The surface this minibinder covers, on a GCN5 family acetyltransferase from Thiomicrospira aerophila, consists mostly of strands and loops and mixes hydrophobic, polar and charged side chains.

Target sequence: MTHNGSFNQEKSNYSLHHETIRFSPKLAQLCKQAKQRKPQQGDQVFWLEHDSQALGLLRLRPLDGPDQGWLLRGLWVHPAWREQGLGSYLVASAIKDIQNINPLPIYAMATNQLDGFYQRLGFERLMDHNSPTSLQIQSKWQIWIYPS

Starting binder, 65 residues: MTKLEIAKAIARDVLEDLEDGLTKASIETNSILIEAGQPNAPGKKLTEEQYKAVKEAVKSILSEE

The predicted pose of the binder on its target:
């Protein structure tokens, strides 16, 4: 048993899966467990496995139009494995994998309680001066961008 | 993409969830509910009032120019 750092050694027993066109029965069951709809055409789904158990997922949904980027949705980690950095690991791993394949921007929407989470992962606040009227009260949540 | 364009993409996705009968809050619906003064938590069931509020908010976003 080798130590490469506490979290990395624990993660050496984890398998990261990336599914795009065919979605496995394990992913379908994981979506049901996470109370999410099934993946749709165009989705890039990343999910984490440990000891043959699916423990978490996220999906990158294609934005409309050619080469516009990805909408990060559905980040979920099984409650029994939360607060161990698996959410951050899953997002960081998905970003690395998708940018090696198709380096487009990734957008996310979250409450400001998650500001530190996204900032540590390298996301930046999406800044423009033409904010929509329905989003004028944005002090409580943000749209984040991971630039390509 | 602008904030409005991304907000519309999120709104369309949320509307599809609601039309599929998913009545549990997502990160996005909770963010919308916070703006409406009716916060919830991801995975928690939406009340009837919250469901209507999210549906109205996403339709408003989709109609904005």
């Amino acid at each position: 048993m080798t130590h490469n750092g506490s979290f990395n050694q624990e993660k050496s027993n984890y398998s990261l899966h990336h599914e795009t066109i065919r979605f496995s029965p394990k992913l379908a069951q994981l979506c049901k467990q996470a109370k999410q709809r099934k993946p749709q055409q165009g989705d890039q789904v990343f999910w984490l496995e440990h000891d043959s158990q699916a423990l978490g997922l996220l999906r990158l949904r294609p934005l409309d139009g050619p080469d516009q980027g990805w909408l990060l949705r559905g980040l979920w980690v099984h409650p029994a494995w939360r607060e161990q950095g698996l959410g951050s690991y899953l997002v960081a791993s998905a970003i690395k994998d998708i940018q090696n394949i198709n380096p487009l921007p990734i957008y996310a929407m979250a409450t400001n309680q998650l500001d530190g989470f996204y900032q540590r992962l390298g996301f930046e606040r999406l800044m423009d001066h033409n904010s929509p009227t329905s989003l004028q009260i944005q002090s409580k949540w943000q749209i984040w961008i991971y630039p390509s | 993409m602008t904030k409005l364009e991304i907000a519309k993409a999120i709104a369309r996705d949320v509307l599809e969830d609601l039309e599929d009968g998913l009545t549990k809050a997502s990160i996005e619906t909770n963010s919308i509910l916070i703006e409406a003064g009716q916060p919830n938590a991801p995975g928690k069931k939406l009340t009837e009032e919250q469901y209507k509020a999210v549906k109205e908010a996403v339709k408003s976003i989709l109609s904005e120019e």

Nothing here is measured in a laboratory: all structures and outcomes are computed. Each mutant is compared with the parent sequence, meaning the best design so far, and its mutations carry forward only if it improves on that parent.

Problem: Does the mutant with A7->L and I32->L show enhanced predicted affinity over the starting binder?

Solution: Yes, greatly enhanced, and it becomes the parent sequence. Binder A7 rests against target L135, whereas the longer leucine reaches target M109 and W141. Binder position 32 goes from grazing M109 to packing against it. Fuller hydrophobic contact probably helps, though neither mutation can be credited alone.

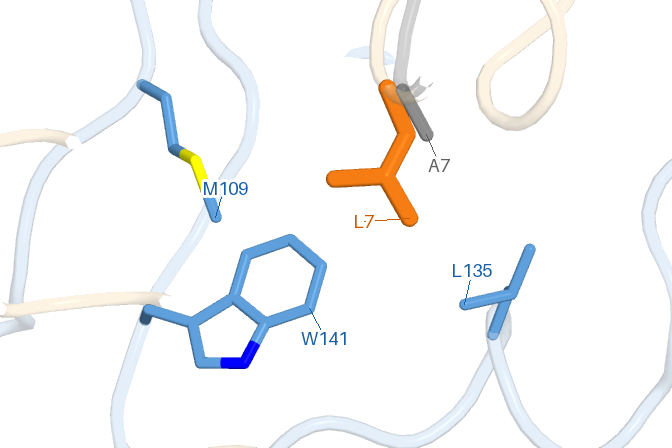
A7->L beside target M109, L135 and W141, with the old side chain gray, the new one orange and target residues blue. Each close-up shows one of several predicted models, with close polar atoms joined by dashes; the discussion ignores those that don't recur across predictions.

Problem: Is the binder predicted to bind better with A9->V, R12->I and D13->N?

Solution: No, far worse. Binder A9 and R12 hardly meet the target, but D13 forms salt bridges with target R37, R61 and R73. Losing that charge may contribute, but the mutant cannot be placed reliably on the target, so the cause is uncertain.

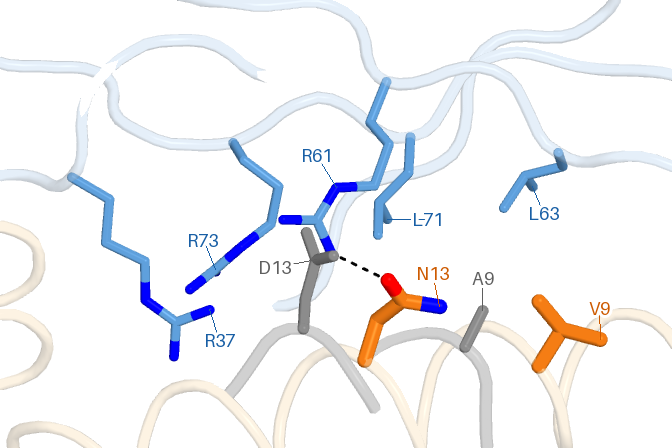
D13->N and A9->V with target R37, R61, L63, L71 and R73.

Problem: Do M1->L, I10->L and S31->L together favour or disfavour predicted binding?

Solution: They strongly disfavour it. In the parent sequence, M1 lies against target L63 and Q68, I10 against target L71 and M109, and S31 against target M109. The mutant has no dependable modelled pose, leaving it unclear which leucine is responsible.

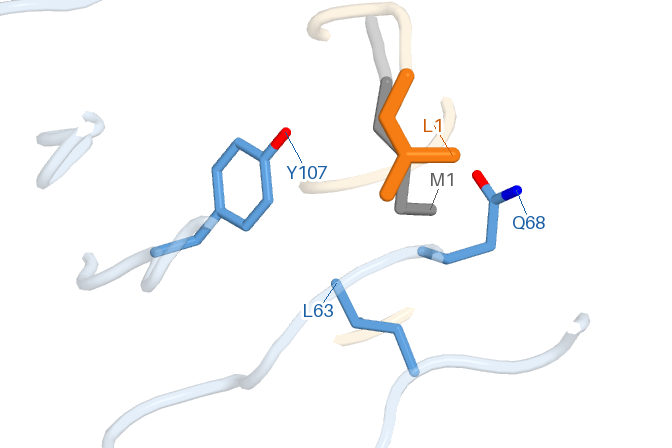
M1->L with target L63, Q68 and Y107.

Problem: How is the mutant with K3->L and E35->D expected to compare with the parent sequence?

Solution: It probably underperforms by a wide margin. Binder position 3 touches more of the target but loses its backbone hydrogen bond to target D128. At binder position 35, the shorter aspartate lacks glutamate's hydrogen bond to target W141. The whole binder shifts, and its L7 also leaves W141.

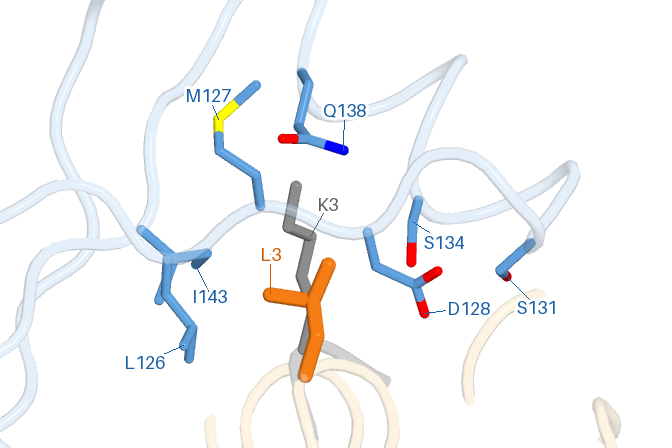
K3->L with target L126, D128, S134, Q138 and I143.

Problem: Does I6->M push predicted affinity up or down?

Solution: Sharply down. Both side chains sit against target L63, Y107 and I143, and binder M1 even gains packing against Y107, so the contacts do not explain the drop. Perhaps the stiffer, branched isoleucine fits better than flexible methionine.

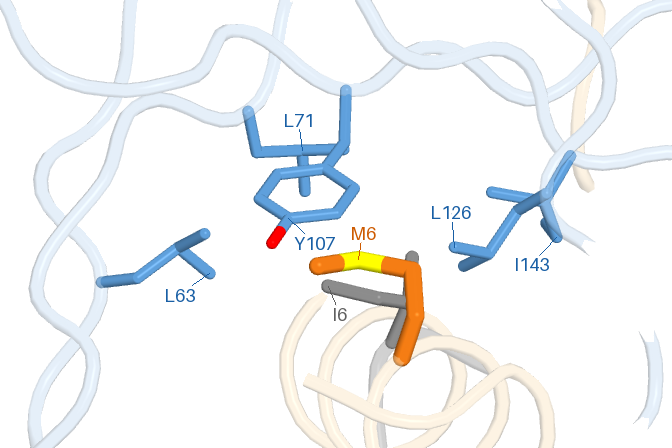
I6->M with target L63, L71, Y107, L126 and I143.

Problem: Does the mutant with D17->E and N30->Y show enhanced predicted affinity?

Solution: No, greatly diminished. Binder position 17 keeps its salt bridges to target R37 and R73, while position 30 loses a faint contact with target T111. The pose shifts, costing binder E28 its packing against target R73 and binder S31 its packing against target M109. Keeping the charge does not ensure the same fit, although either mutation could be responsible.

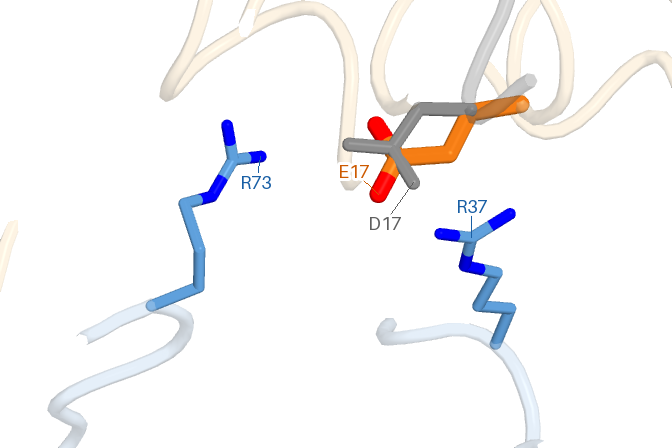
D17->E with target R37 and R73.

Problem: Is the binder expected to bind better with L4->V and E28->Y?

Solution: No, much worse. Binder position 4 moves from target P132 to Q138. The new tyrosine hydrogen-bonds to the backbone of target L72 and M109 but gives up glutamate's salt bridge to target R73, and binder S31 parts from M109. The new bonds apparently fail to offset the losses.

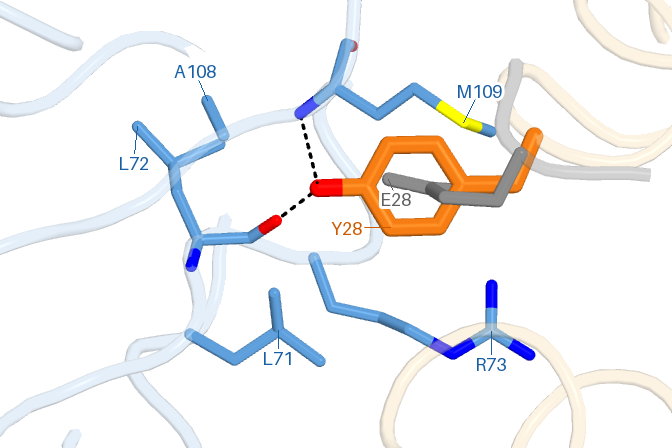
E28->Y with target L71, L72, R73, A108 and M109.

Problem: Does E35->M favour or disfavour modelled binding?

Solution: It favours binding and joins the parent sequence. Binder E35 hydrogen-bonds to target W141, whereas methionine packs against that tryptophan. This is the only mutation, so the gain is its own, plausibly because a flexible nonpolar chain suits the broad aromatic ring.

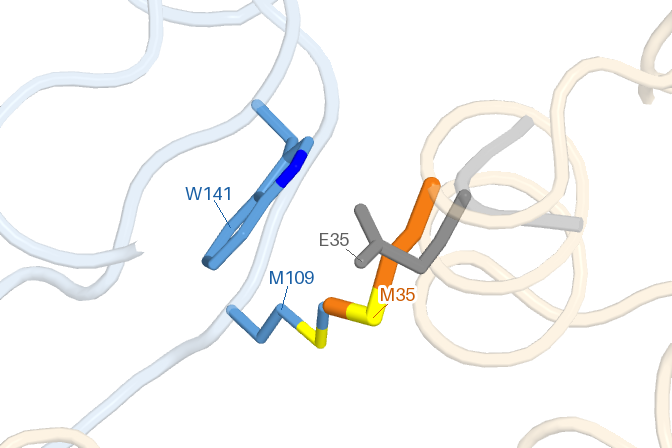
E35->M with target M109 and W141.

Problem: How are E28->Q and S31->P predicted to affect the binder?

Solution: The mutant probably underperforms the parent sequence. Binder Q28 touches target G74 and lacks the salt bridge to target R73. Binder P31 still meets target M109 but loses serine's contact with target A110 and hydrogen bond to the target T111 backbone. Proline may also strain the binder's second helix.

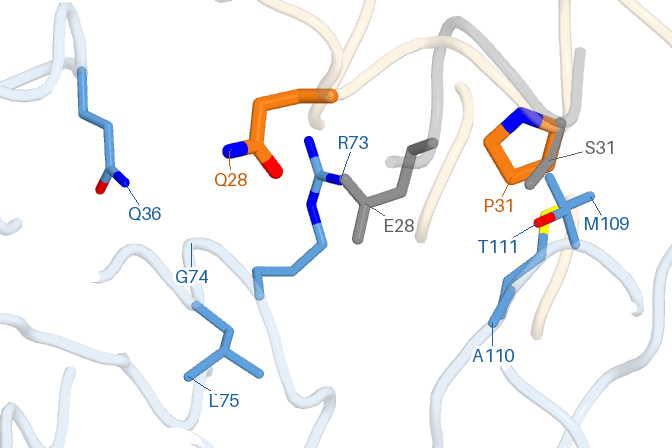
E28->Q and S31->P with target R73, G74, M109, A110 and T111, the old binder overlaid on the new pose.

Problem: Do K3->L, I6->V and I27->V move predicted affinity up or down?

Solution: Down. Binder position 3 again loses its backbone hydrogen bond to target D128. The smaller V6 no longer reaches target L63, and binder position 27 trades packing against target A110 and L114 for a glancing contact with M109. Trimming the isoleucines may loosen the fit, but the effects cannot be separated.

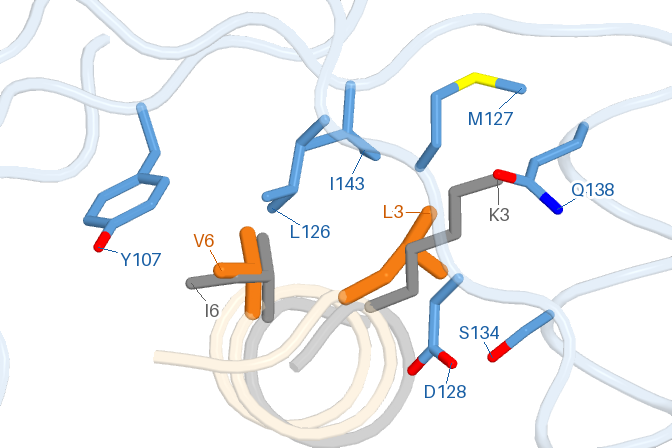
K3->L and I6->V with target Y107, L126, D128, S134, Q138 and I143.

Problem: Does the L32->W mutant show enhanced computed affinity?

Solution: No, greatly diminished. In the current parent sequence, L32 only brushes target M109. Tryptophan packs against it, but binder D13 loses its backbone hydrogen bond to target R37, and binder D20 loses contact with that arginine. The bulky ring may disturb how the binder sits.

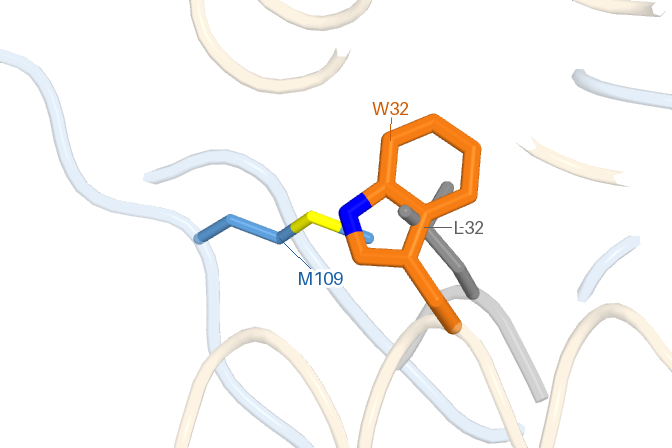
L32->W with target M109.

Problem: Is the binder predicted to bind better with I10->A and L22->Q?

Solution: No, worse. Binder I10 spans target L71 and M109, while alanine reaches only M109. Binder L22 lies against target Q36 and R37, while glutamine merely skims target K35 and Q36. Thinner packing at either site could explain the decline.

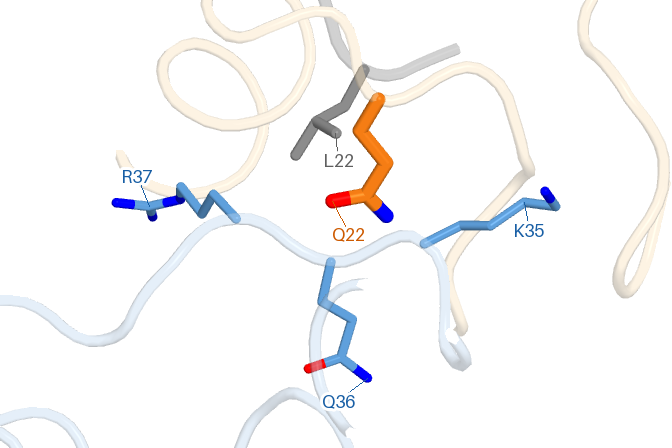
L22->Q with target K35, Q36 and R37.

Problem: Do D13->S and L32->I favour or disfavour predicted binding?

Solution: They do neither, so the parent sequence stays. Binder S13 replaces aspartate's salt bridges with hydrogen bonds to target R61 and R73. Binder I32 packs against target M109, and binder D20 gains a salt bridge to target R37. These contacts may compensate for the missing charge.

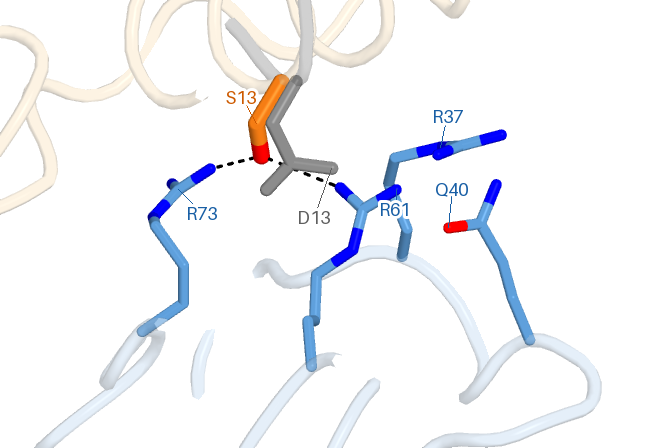
D13->S with target R37, Q40, R61 and R73.

Problem: How is the mutant with K3->E and R12->K expected to fare against the parent sequence?

Solution: It probably underperforms. Binder E3 gains hydrogen bonds to target S134 and Q138 but loses the backbone bond to target D128 and puts a negative charge near that aspartate. Binder position 12 hardly touches target D64 either way, making repulsion a plausible, unproven cause.

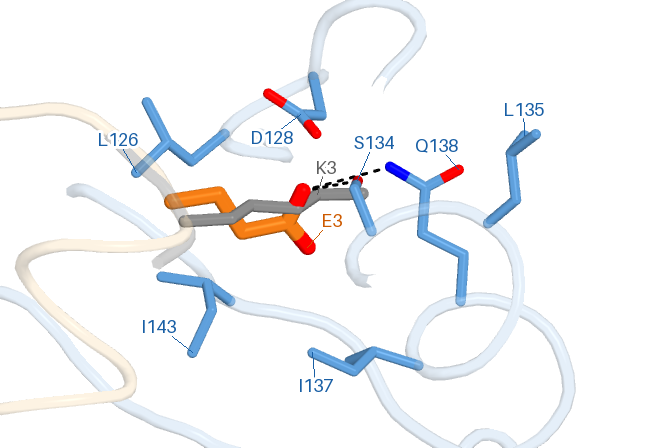
K3->E with target D128, S134, Q138 and I143.

Problem: Does L22->K push modelled affinity up or down?

Solution: Neither direction, it seems, and the parent sequence stays. Like leucine, the binder's lysine lies against target Q36 and R37, and it adds target K35. Its long hydrocarbon stem may stand in for leucine.

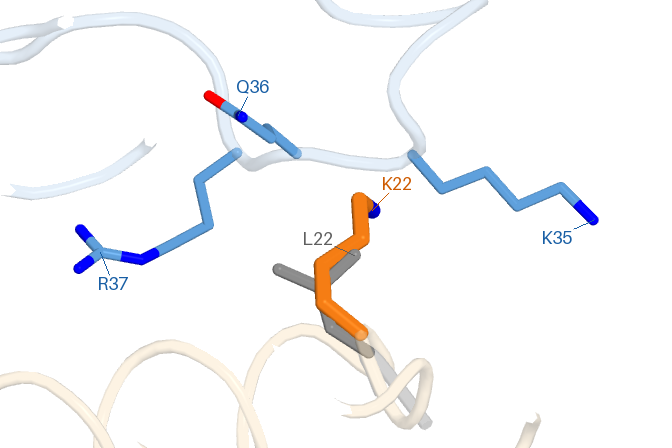
L22->K with target K35, Q36 and R37.

Problem: Does the mutant with L22->K, P42->Y and T47->S show enhanced predicted affinity?

Solution: Yes, enhanced, and all three mutations carry forward. Binder K22 again meets target K35, Q36 and R37. Binder positions 42 and 47 start without steady target contacts; Y42 just grazes target L75, and S47 still has none. Elsewhere, binder I34 gains packing against target T111, and binder N40 hydrogen-bonds to target Q113. Since L22->K alone is neutral, the gain probably involves one or both of the other loop mutations, perhaps indirectly.

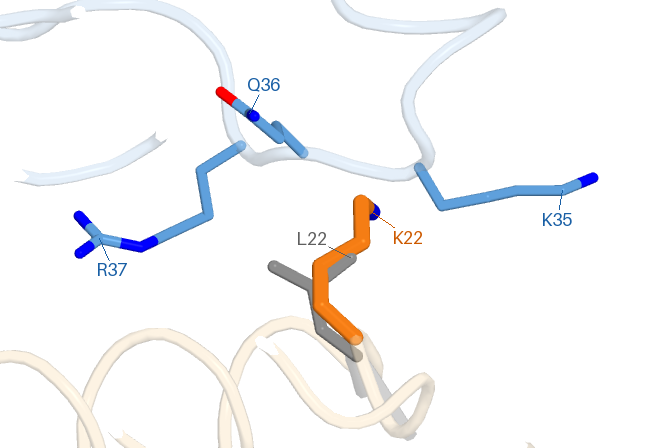
L22->K in the triple mutant, with target K35, Q36 and R37.

Problem: Is the binder expected to bind better with V14->A, E16->K and K24->E?

Solution: No, worse. Binder E16 forms salt bridges with target R37 and R61 and a hydrogen bond with target Q40. Binder K24 leans on target K35, and binder V14 brushes target R73. None of the replacements holds a steady contact. Reversing the charge beside the arginines is a likely contributor.

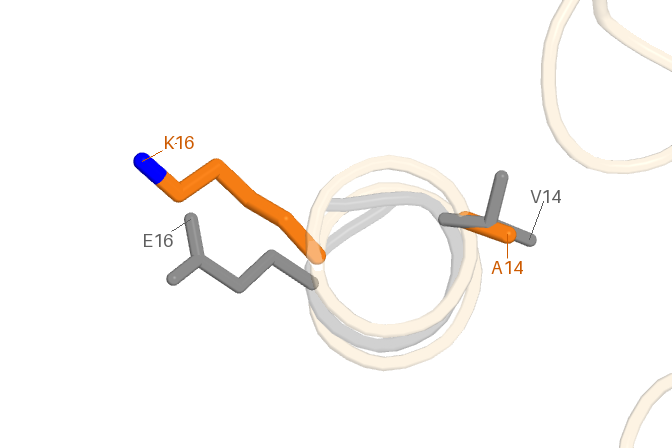
E16->K and V14->A, the old binder overlaid on the new pose, with no target residue near enough to draw.

Problem: Do K22->R, N30->T and M35->L favour or disfavour predicted binding?

Solution: They strongly disfavour it. Binder R22 leaves target Q36 and R37 and only skims target K35. Binder T30 lacks the faint contact with target T111, while binder L35 still meets target W141. Farther away, binder E16 loses its salt bridge to target R61, and binder L4 and L7 lose packing against target L135 and I143, respectively. No single mutation can be blamed.

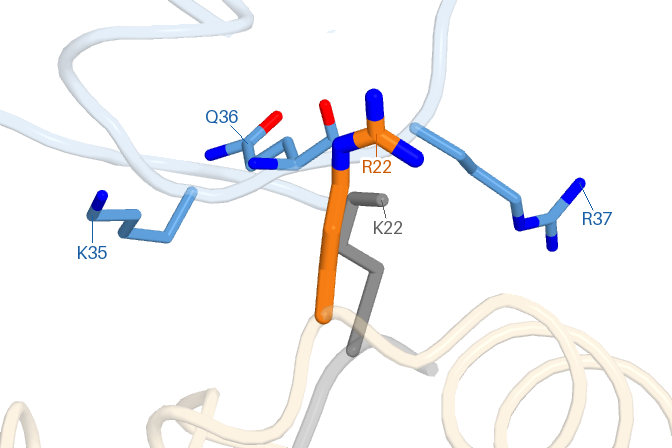
K22->R with target K35, Q36 and R37.

The best design carries A7->L, L22->K, I32->L, E35->M, P42->Y and T47->S. It is predicted to be far better than the starting binder, with a confidently modelled interface.

Final sequence: MTKLEILKAIARDVLEDLEDGKTKASIETNSLLIMAGQPNAYGKKLSEEQYKAVKEAVKSILSEE

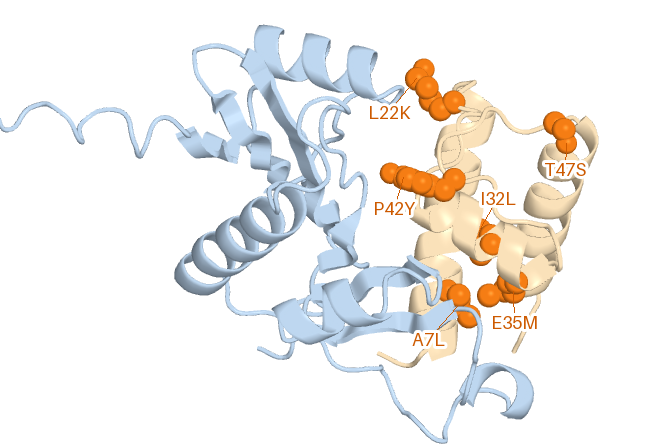
The final complex, with the target pale blue, the binder pale orange and side chains that differ from the start as orange spheres.

The predictions favour a binder that covers the target's hydrophobic strands with closely fitted nonpolar side chains. Binder I6 meets target L63, Y107 and I143; binder L7 meets target M109, L135, W141 and I143; and binder I10 meets target L71 and M109. From the binder's second helix, I27 covers target A110 and L114, leucine or isoleucine at 32 meets target M109, and methionine at 35 suits target W141. The small binder S31 hydrogen-bonds to the target T111 backbone.

They also favour acidic residues at binder positions 13, 16, 17 and 28, facing the cluster of target R37, R61 and R73, although serine at 13 is tolerated alongside L32->I. Leucine or lysine serves at binder position 22, and lysine at 3 keeps a backbone hydrogen bond to target D128.

The clearest things to avoid in the binder are methionine at 6 and tryptophan at 32, each tested alone. With less certainty, the combined mutants argue against shrinking the interface isoleucines, removing the negative charge at 16 or 28, placing an acid at 3, or putting proline at 31.